Researcher: A loop tryptophan stands out in this site on a DUF6314 domain-containing protein from an Armatimonadota bacterium. How does our 66-residue minibinder meet it?

The target sequence is MKITEPDALWNALERVRALSFVAESDTRTGWCGAGAGLVAVSGTADTLVFAETGTWRTVAGAELGFRNTYRWTRLAHSLRLDHLRFGESEPVYLFDLAAHGNGVWESVTAHQCRDDEYAARLHHENGIIHLLWTVSGANKSERIAYVYS

The starting binder is SYFFGLLFYLYPLGDSIGNLNDENLEIFIALVEDQIEFYEEEGFKEDAKAMSEVLKKAREEKRRRQ

Predicted starting complex, target first:
Amino acid sequence: MKITEPDALWNALERVRALSFVAESDTRTGWCGAGAGLVAVSGTADTLVFAETGTWRTVAGAELGFRNTYRWTRLAHSLRLDHLRFGESEPVYLFDLAAHGNGVWESVTAHQCRDDEYAARLHHENGIIHLLWTVSGANKSERIAYVYS
Amino acid sequence: SYFFGLLFYLYPLGDSIGNLNDENLEIFIALVEDQIEFYEEEGFKEDAKAMSEVLKKAREEKRRRQ
């Protein structure tokens, strides 16, 4: 029996345990480097909280620790993504992701922060999730390519 | 970078800073200074505090080399 693309993605999100990423920038002022870490997933049938921790190494060779907390909410026809940097009582809504077929999901609207736009494109295939974050501003184009596994 | 300011909470891992050569240490300090300015402008006080500890360690290393 074939499961739906939303069901397949949601099952994959529930099973995420690890994160790796590469960060790139078209400007000399951007952070570039690579990182890896662990993801602790908790939640209910319709929400998942991703508590992400790990290390990130800049191209210059410095290592920093990182942590993030995201909340995924399953909606009727989309997935909602919030950042919980201020705790669950003060979510920062980012955008909704809508399916475009073939395991591809895209942000419906860009998230605005100052003069910058944040968007995402997700590709899910066989339980592996590639999530490309992009930031576009007047004089910058920055990307973080996630792999959830 | 501002997607790091929006998406990531960063904190110091002190030993790695000492491995940067002089040029890369200067580049790193400038990046950290710019990131702190972003956090302060956006009101991300905890992020600014954590990154200020990174800056302090980087500046201490620069002083040690002089």

Modeller: That is the target's Trp31, touched by the binder's Ser1, Phe4, Phe28, Leu31 and Gln35. Nearby, the binder's first helix and Phe8 lie against a largely aromatic surface, while its short strand pairs with the backbone of target Gly65 and Arg67. All structures here are computed, and their predicted effects on binding are untested by experiment. Each round alters the best binder so far, the template. Residues are the binder's unless assigned to the target.

Researcher: What comes of leucine in place of Tyr2 and lysine in place of Gln35?

Modeller: The design ranks worse. Tyr2 meets target Arg114 and Tyr118 in the template, and Gln35 hydrogen-bonds to target Trp31. The variant cannot be placed reliably, so its contacts are unknown.

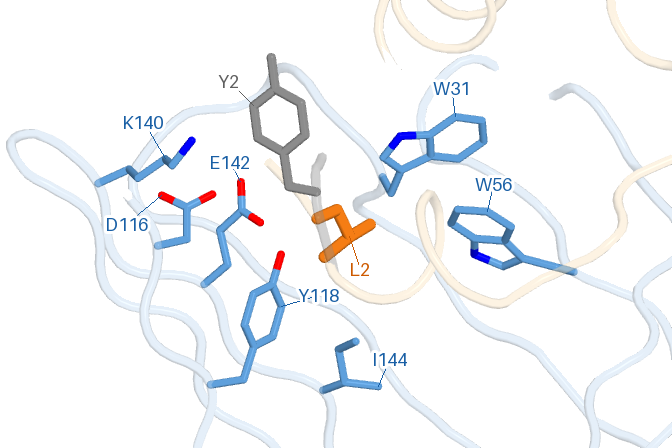
Leucine in place of Tyr2, with the old side chain gray, the new one orange, and target residues including Trp31 and Tyr118 blue. Each close-up shows one of several predicted models, with close polar atoms joined by dashes; the text counts only contacts that most of the models share.

Researcher: And leucine in place of Gly5, histidine in place of Tyr9 and serine in place of Leu31?

Modeller: This ranks better and becomes the template. Leu5 keeps glycine's backbone hydrogen bond to target Arg85 and adds packing against target Trp31 and Trp56. His9 preserves the strand pairing. Ser31 trades some packing for a hydrogen bond to the backbone of target Gly30, while Gln35 loses its hydrogen bond. Covering the tryptophans with leucine plausibly helps, though no substitution is isolated.

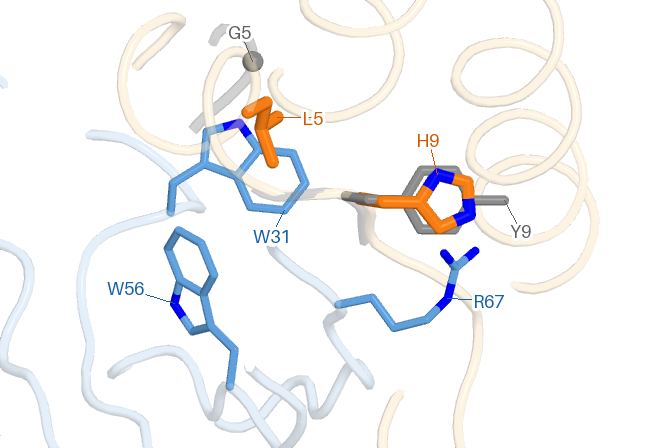
Histidine in place of Tyr9 and leucine in place of Gly5, with target Trp31, Trp56 and Arg67.

Researcher: What about lysine in place of Gly18, isoleucine in place of Asn19 and serine in place of Ala50?

Modeller: By the model, it is more likely to bind, and all three carry forward. None of the old residues touches the target consistently. Of the new ones only Ile19 does, resting on target Gly61, which may help anchor the binder's loop.

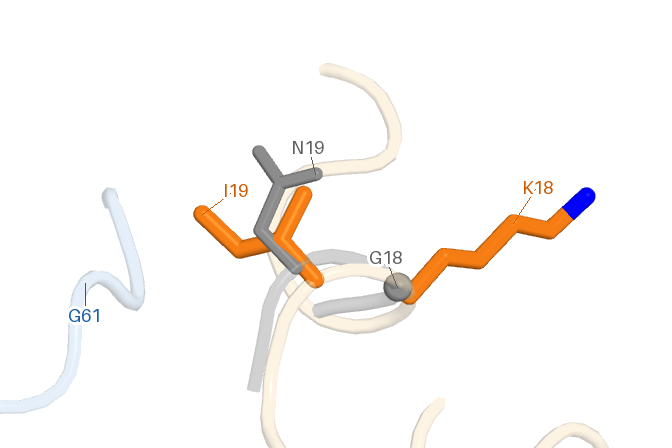
Isoleucine in place of Asn19 and lysine in place of Gly18, with target Gly61.

Researcher: Isoleucine in place of Phe3, with glutamine in place of both Phe38 and Asp47?

Modeller: The ranking is about level, so the template stays. Ile3 retains contact with target Tyr118 and Val135 and gains a backbone hydrogen bond to target Glu142. The glutamines give up packing on target Cys113 and Arg114 and a salt bridge to target Arg85. Gains and losses may cancel.

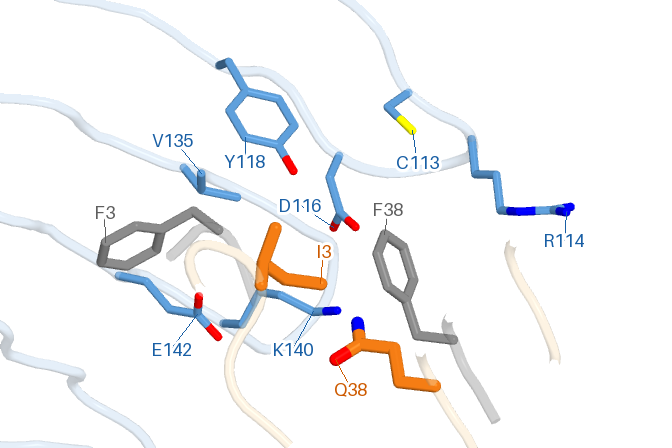
Isoleucine in place of Phe3 and glutamine in place of Phe38, with target Arg114, Tyr118 and Glu142.

Researcher: How about glutamate in place of both Phe4 and Ile27, and methionine in place of Leu5?

Modeller: That ranks worse. Glu4 loses the ring's contacts with target Ala23 and Trp56 and brings negative charge near target Glu142, a likely source of repulsion. Met5 still meets target Trp31, and position 27 stays peripheral.

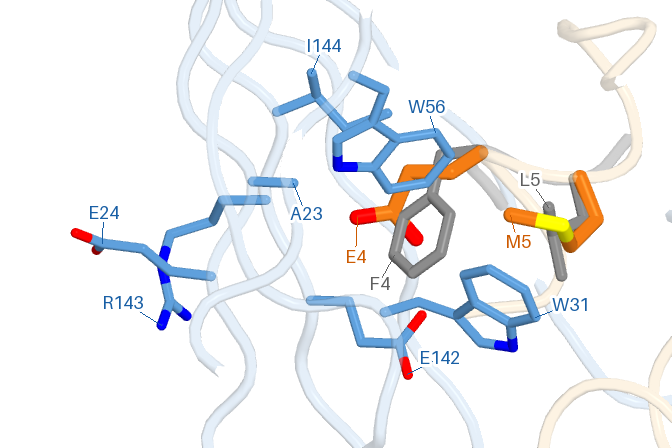
Glutamate in place of Phe4 and methionine in place of Leu5, with target Trp31, Trp56 and Glu142.

Researcher: Phenylalanine in place of both Leu5 and Leu7, and asparagine in place of Glu42?

Modeller: It is far less likely to bind, by the model. Leu7 fits against target Tyr70, His83 and Trp133. Phe7 lies against target His83 and Leu94 and loses the backbone hydrogen bond to target Asn68, suggesting that the ring fits poorly. Contacts at positions 5 and 42 hardly change.

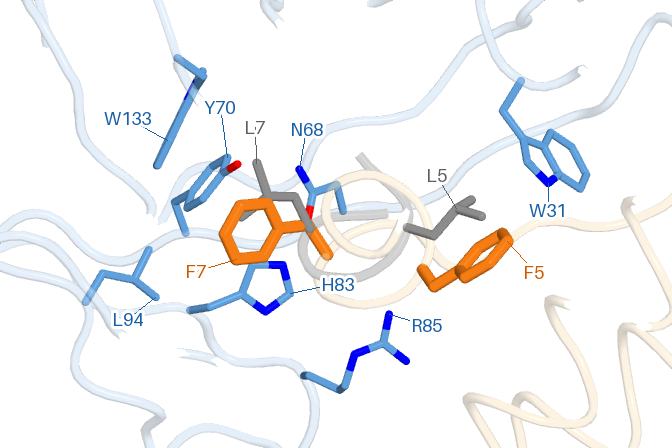
Phenylalanine in place of Leu7 and Leu5, with target Trp31, Tyr70, His83 and Leu94.

Researcher: What follows from valine in place of Phe3, leucine in place of Phe8 and methionine in place of Ser31?

Modeller: A worse ranking. Leu8 keeps target Phe66 and Asn68 but no longer reaches target Phe21, Trp56 or Tyr146, so it probably underfills this aromatic pocket. Met31 also forfeits serine's hydrogen bond, and Val3 exchanges target Val135 and Ile144 for target Trp133.

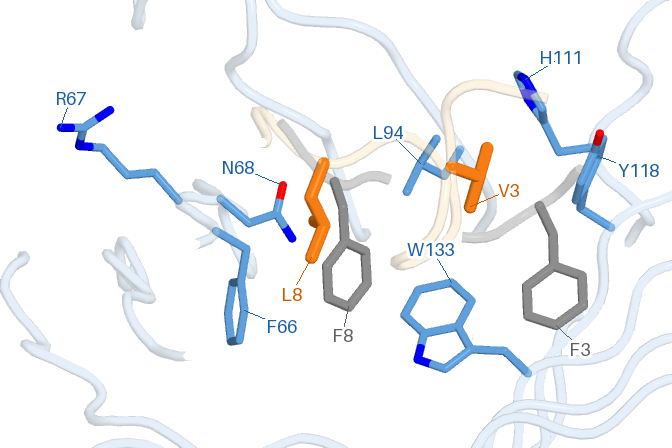
Leucine in place of Phe8 and valine in place of Phe3, with target Phe66, Asn68, Tyr118 and Trp133.

Researcher: Glutamine in place of Phe3, glutamate in place of Leu5 and aspartate in place of Ser16?

Modeller: The variant ranks far worse. Polar groups replace side chains that cover target Trp31, Tyr118, Val135 and Ile144, which could be costly, but there is no dependable structure to show it.

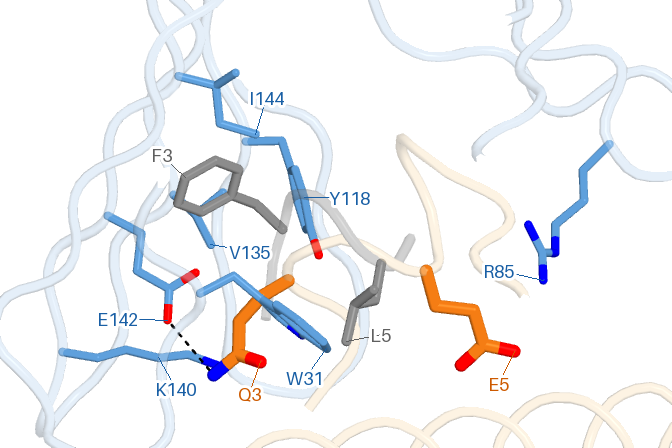
Glutamine in place of Phe3 and glutamate in place of Leu5, with target Trp31, Tyr118 and Ile144.

Researcher: And lysine in place of Leu20 with proline in place of Asn24?

Modeller: This pair ranks better and joins the template. Both old residues lean on the target around its Ala60, which the new ones only graze. Ile19 now spreads over target Ala60 to Ala62 and Phe28 reaches target Gly30, although Ser16 loses a hydrogen bond. Proline might steady the start of the second helix, but the contacts alone don't explain the gain.

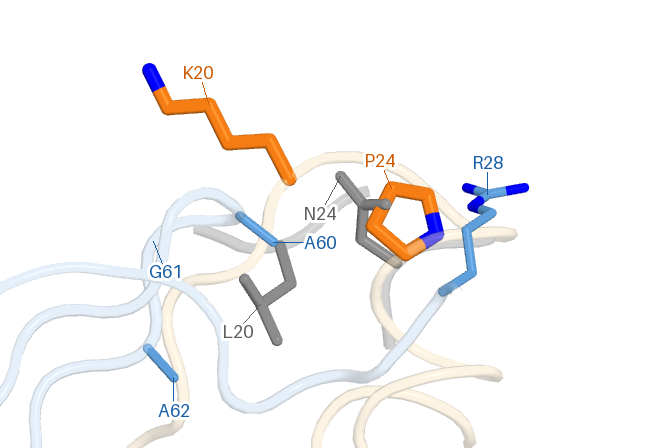
Lysine in place of Leu20 and proline in place of Asn24, with target Ala60, Gly61 and Ala62.

Researcher: Serine in place of Phe3, and tyrosine in place of both Phe4 and Phe28?

Modeller: Binding is much less likely, by the model. Ser3 gains hydrogen bonds to target Tyr118 and Glu142 but leaves target Ile144, which Tyr4 still touches. Tyr28 loses target Trp31. The polar bonds seem not to repay the lost packing.

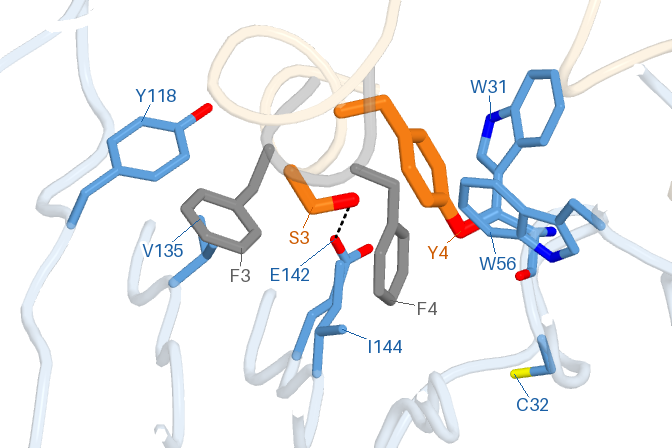
Tyrosine in place of Phe4 and serine in place of Phe3, with target Tyr118, Glu142 and Ile144.

Researcher: What about leucine in place of Phe3 and phenylalanine in place of Ile17?

Modeller: It ranks far worse. Leu3 moves from target Ile144 to target Tyr118, Trp133 and Val135, and Phe17 settles on target Ala62. Meanwhile Leu6 loses target Tyr118 and Phe38 loses target Cys113. These mixed changes don't clearly account for so large a drop.

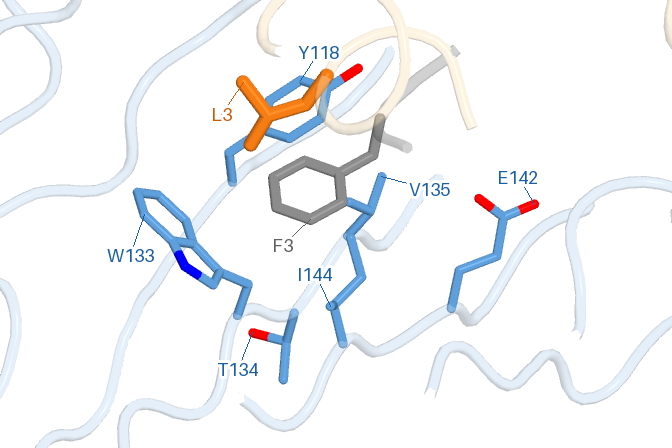
Leucine in place of Phe3, with target Tyr118, Trp133 and Val135.

Researcher: Tyrosine in place of Phe4 with isoleucine in place of Phe28?

Modeller: That combination ranks much worse. Tyr4 adds contacts with target Trp31 and Trp56, but Ile28 reaches only target Ala60, and both it and Leu5 are off target Trp31. Disturbed packing around that tryptophan may be the cost.

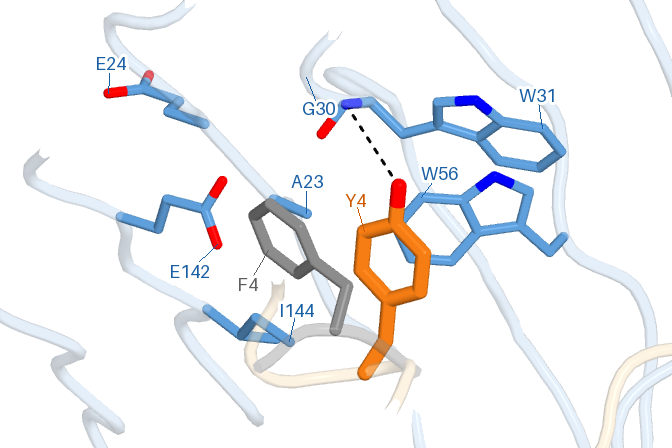
Tyrosine in place of Phe4, with target Trp31, Trp56 and Ile144.

Researcher: Phenylalanine in place of Leu7, proline in place of His9 and asparagine in place of Phe44?

Modeller: The model makes this less likely to bind. Pro9 keeps the strand pairing, but Phe7 loses leucine's packing and backbone hydrogen bonds. Target Arg85 also loses its contacts with positions 6, 44 and 47. Either disruption could contribute.

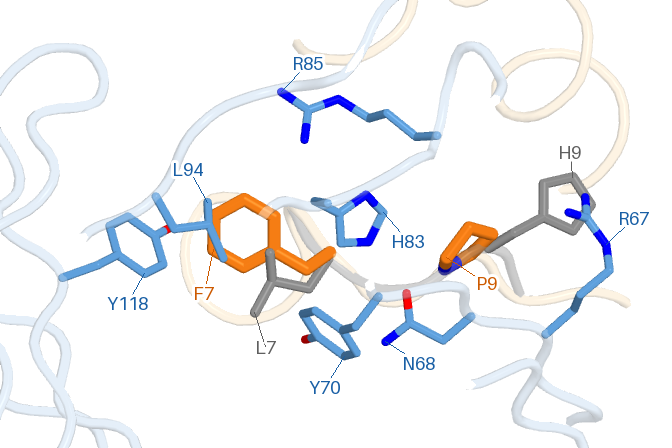
Phenylalanine in place of Leu7 and proline in place of His9, with target Arg67, Asn68 and His83.

Researcher: How does the round with tryptophan in place of Leu10, leucine in place of Phe28 and glycine in place of Phe44 go?

Modeller: It ranks far worse. Trp10 adds target Leu64 to leucine's contacts, but Leu28 leaves target Trp31, and Gly44 has no side chain to cover target Arg85 and Phe86. Phe8 also loses target Trp56. The losses probably outweigh the addition.

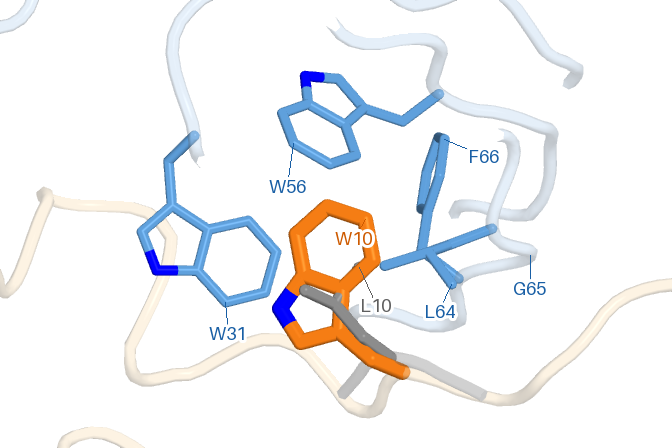
Tryptophan in place of Leu10, with target Trp31, Trp56, Leu64 and Phe66.

Researcher: Isoleucine in place of Ser31, tryptophan in place of Tyr39 and leucine in place of Phe44?

Modeller: By the model, this is far less likely to bind. Ile31 lacks the hydroxyl that bonds to target Gly30, and Leu44 keeps target Phe86 but loses target Arg85. Both may matter. Position 39 has no lasting target contact either way.

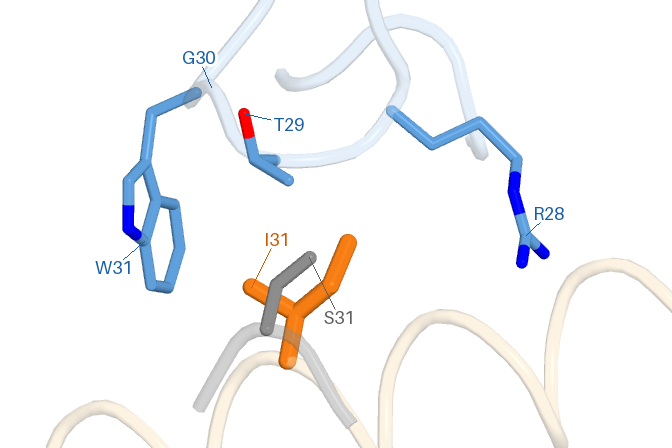
Isoleucine in place of Ser31, with target Gly30 and Trp31.

Researcher: And isoleucine in place of Phe3 with methionine in place of Val54?

Modeller: The result ranks far worse. Position 3 still touches target Ile144, now with target Arg143, and position 54 still touches target Leu64, so the contacts offer no explanation. Ile3 also appears in the earlier level round, so its effect may depend on context, or Met54 may be responsible.

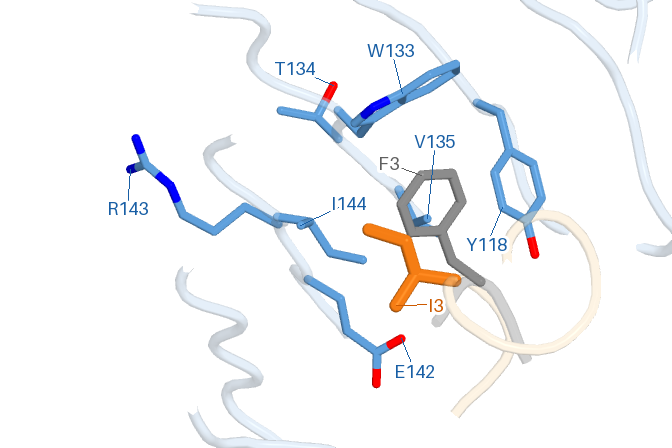
Isoleucine in place of Phe3, with target Arg143 and Ile144.

Researcher: Serine in place of Leu6, glutamine in place of Leu7 and tyrosine in place of Phe44?

Modeller: It ranks about the same, and the template stands. Much of the leucines' packing goes, but Ser6 keeps the backbone bond to target Arg85, and Gln7 hydrogen-bonds to target His83 through both backbone and side chain, perhaps compensating. Tyr44 covers target Arg85 and Phe86 as phenylalanine does.

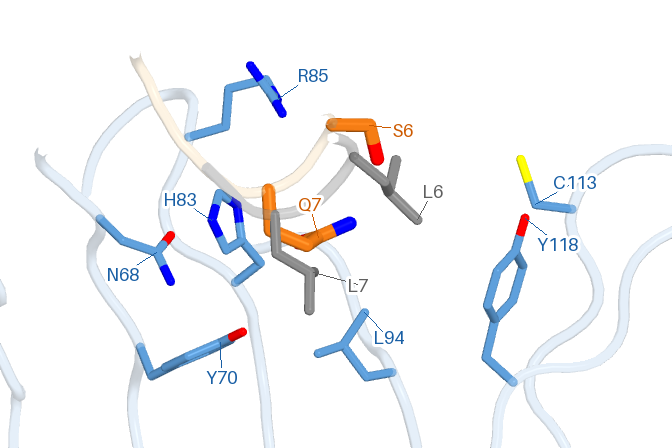
Glutamine in place of Leu7 and serine in place of Leu6, with target His83, Arg85 and Tyr118.

Researcher: What about phenylalanine in place of His9, asparagine in place of Lys18 and methionine in place of Phe44?

Modeller: That ranks much worse. Phe9 keeps the pairing with target Arg67, position 18 stays marginal, and Met44 holds target Arg85 but loses target Phe86. That small change only partly explains the fall, if at all.

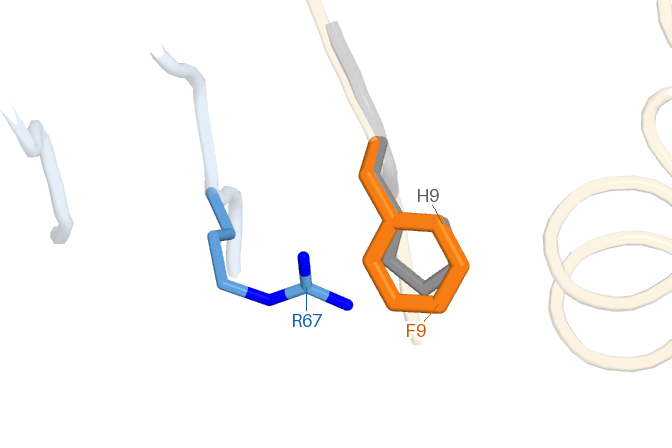
Phenylalanine in place of His9, with target Arg67.

Researcher: Glutamate in place of Phe3, phenylalanine in place of Tyr11 and valine in place of Glu42?

Modeller: The model finds it far less likely to bind. Glu3 shifts from target Ile144 to target Cys113, while Leu7 loses target Tyr70 and Phe8 loses target Trp56. Phe11 preserves the strand contacts, and Val42 gives up only a glancing one. The charge may unsettle the first helix.

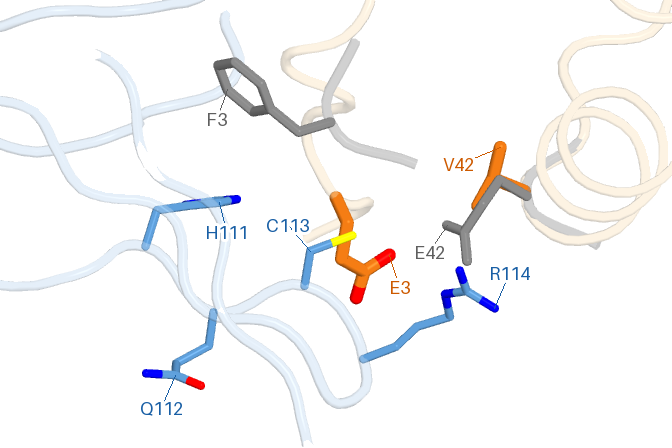
Glutamate in place of Phe3 and valine in place of Glu42, with the old binder laid onto the new pose beside target Cys113 and Arg114.

Researcher: Which design is best overall?

Modeller: The template from round nine, which ranks far better than the start and has a confidently predicted interface. It carries Leu5, His9, Lys18, Ile19, Lys20, Pro24, Ser31 and Ser50.

Its sequence is SYFFLLLFHLYPLGDSIKIKNDEPLEIFIASVEDQIEFYEEEGFKEDAKSMSEVLKKAREEKRRRQ

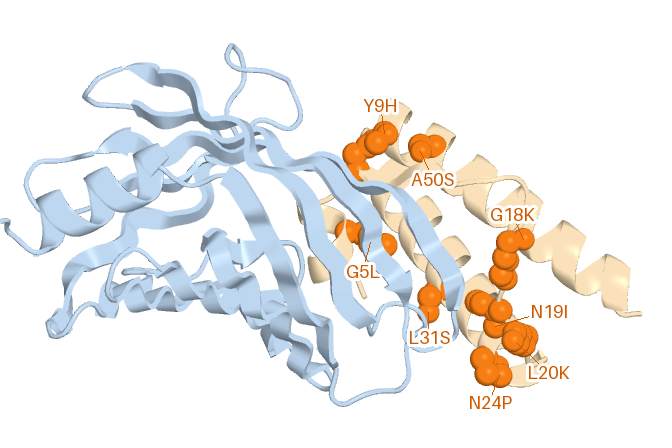
The whole final complex, with the target pale blue, the binder pale orange and side chains that differ from the start as orange spheres.

Researcher: So what does this target want from a binder?

Modeller: The substitutions come in groups, so preferences at single positions are inferences. The predictions favor a hydrophobic core segment: Phe3 and Phe4 on target Ile144, Leu5 against target Trp31 and Trp56, and Phe8 filling the aromatic pocket. Backbone hydrogen bonds tie this segment to target Asn68, His83 and Arg85, and the following strand to target Gly65 and Arg67. Position 7 appears to accept leucine or glutamine, and position 6 can be serine in at least one combination.

Around that core, they favor Phe28 and a small hydrogen-bonding Ser31 beside target Trp31, a nonpolar residue at 19 over target Gly61, Lys20 together with Pro24, and an aromatic ring at 44 spanning target Arg85 and Phe86. They argue against acidic side chains at positions 3 to 5, phenylalanine at 7, and smaller nonaromatic residues at 8, 28 or 44.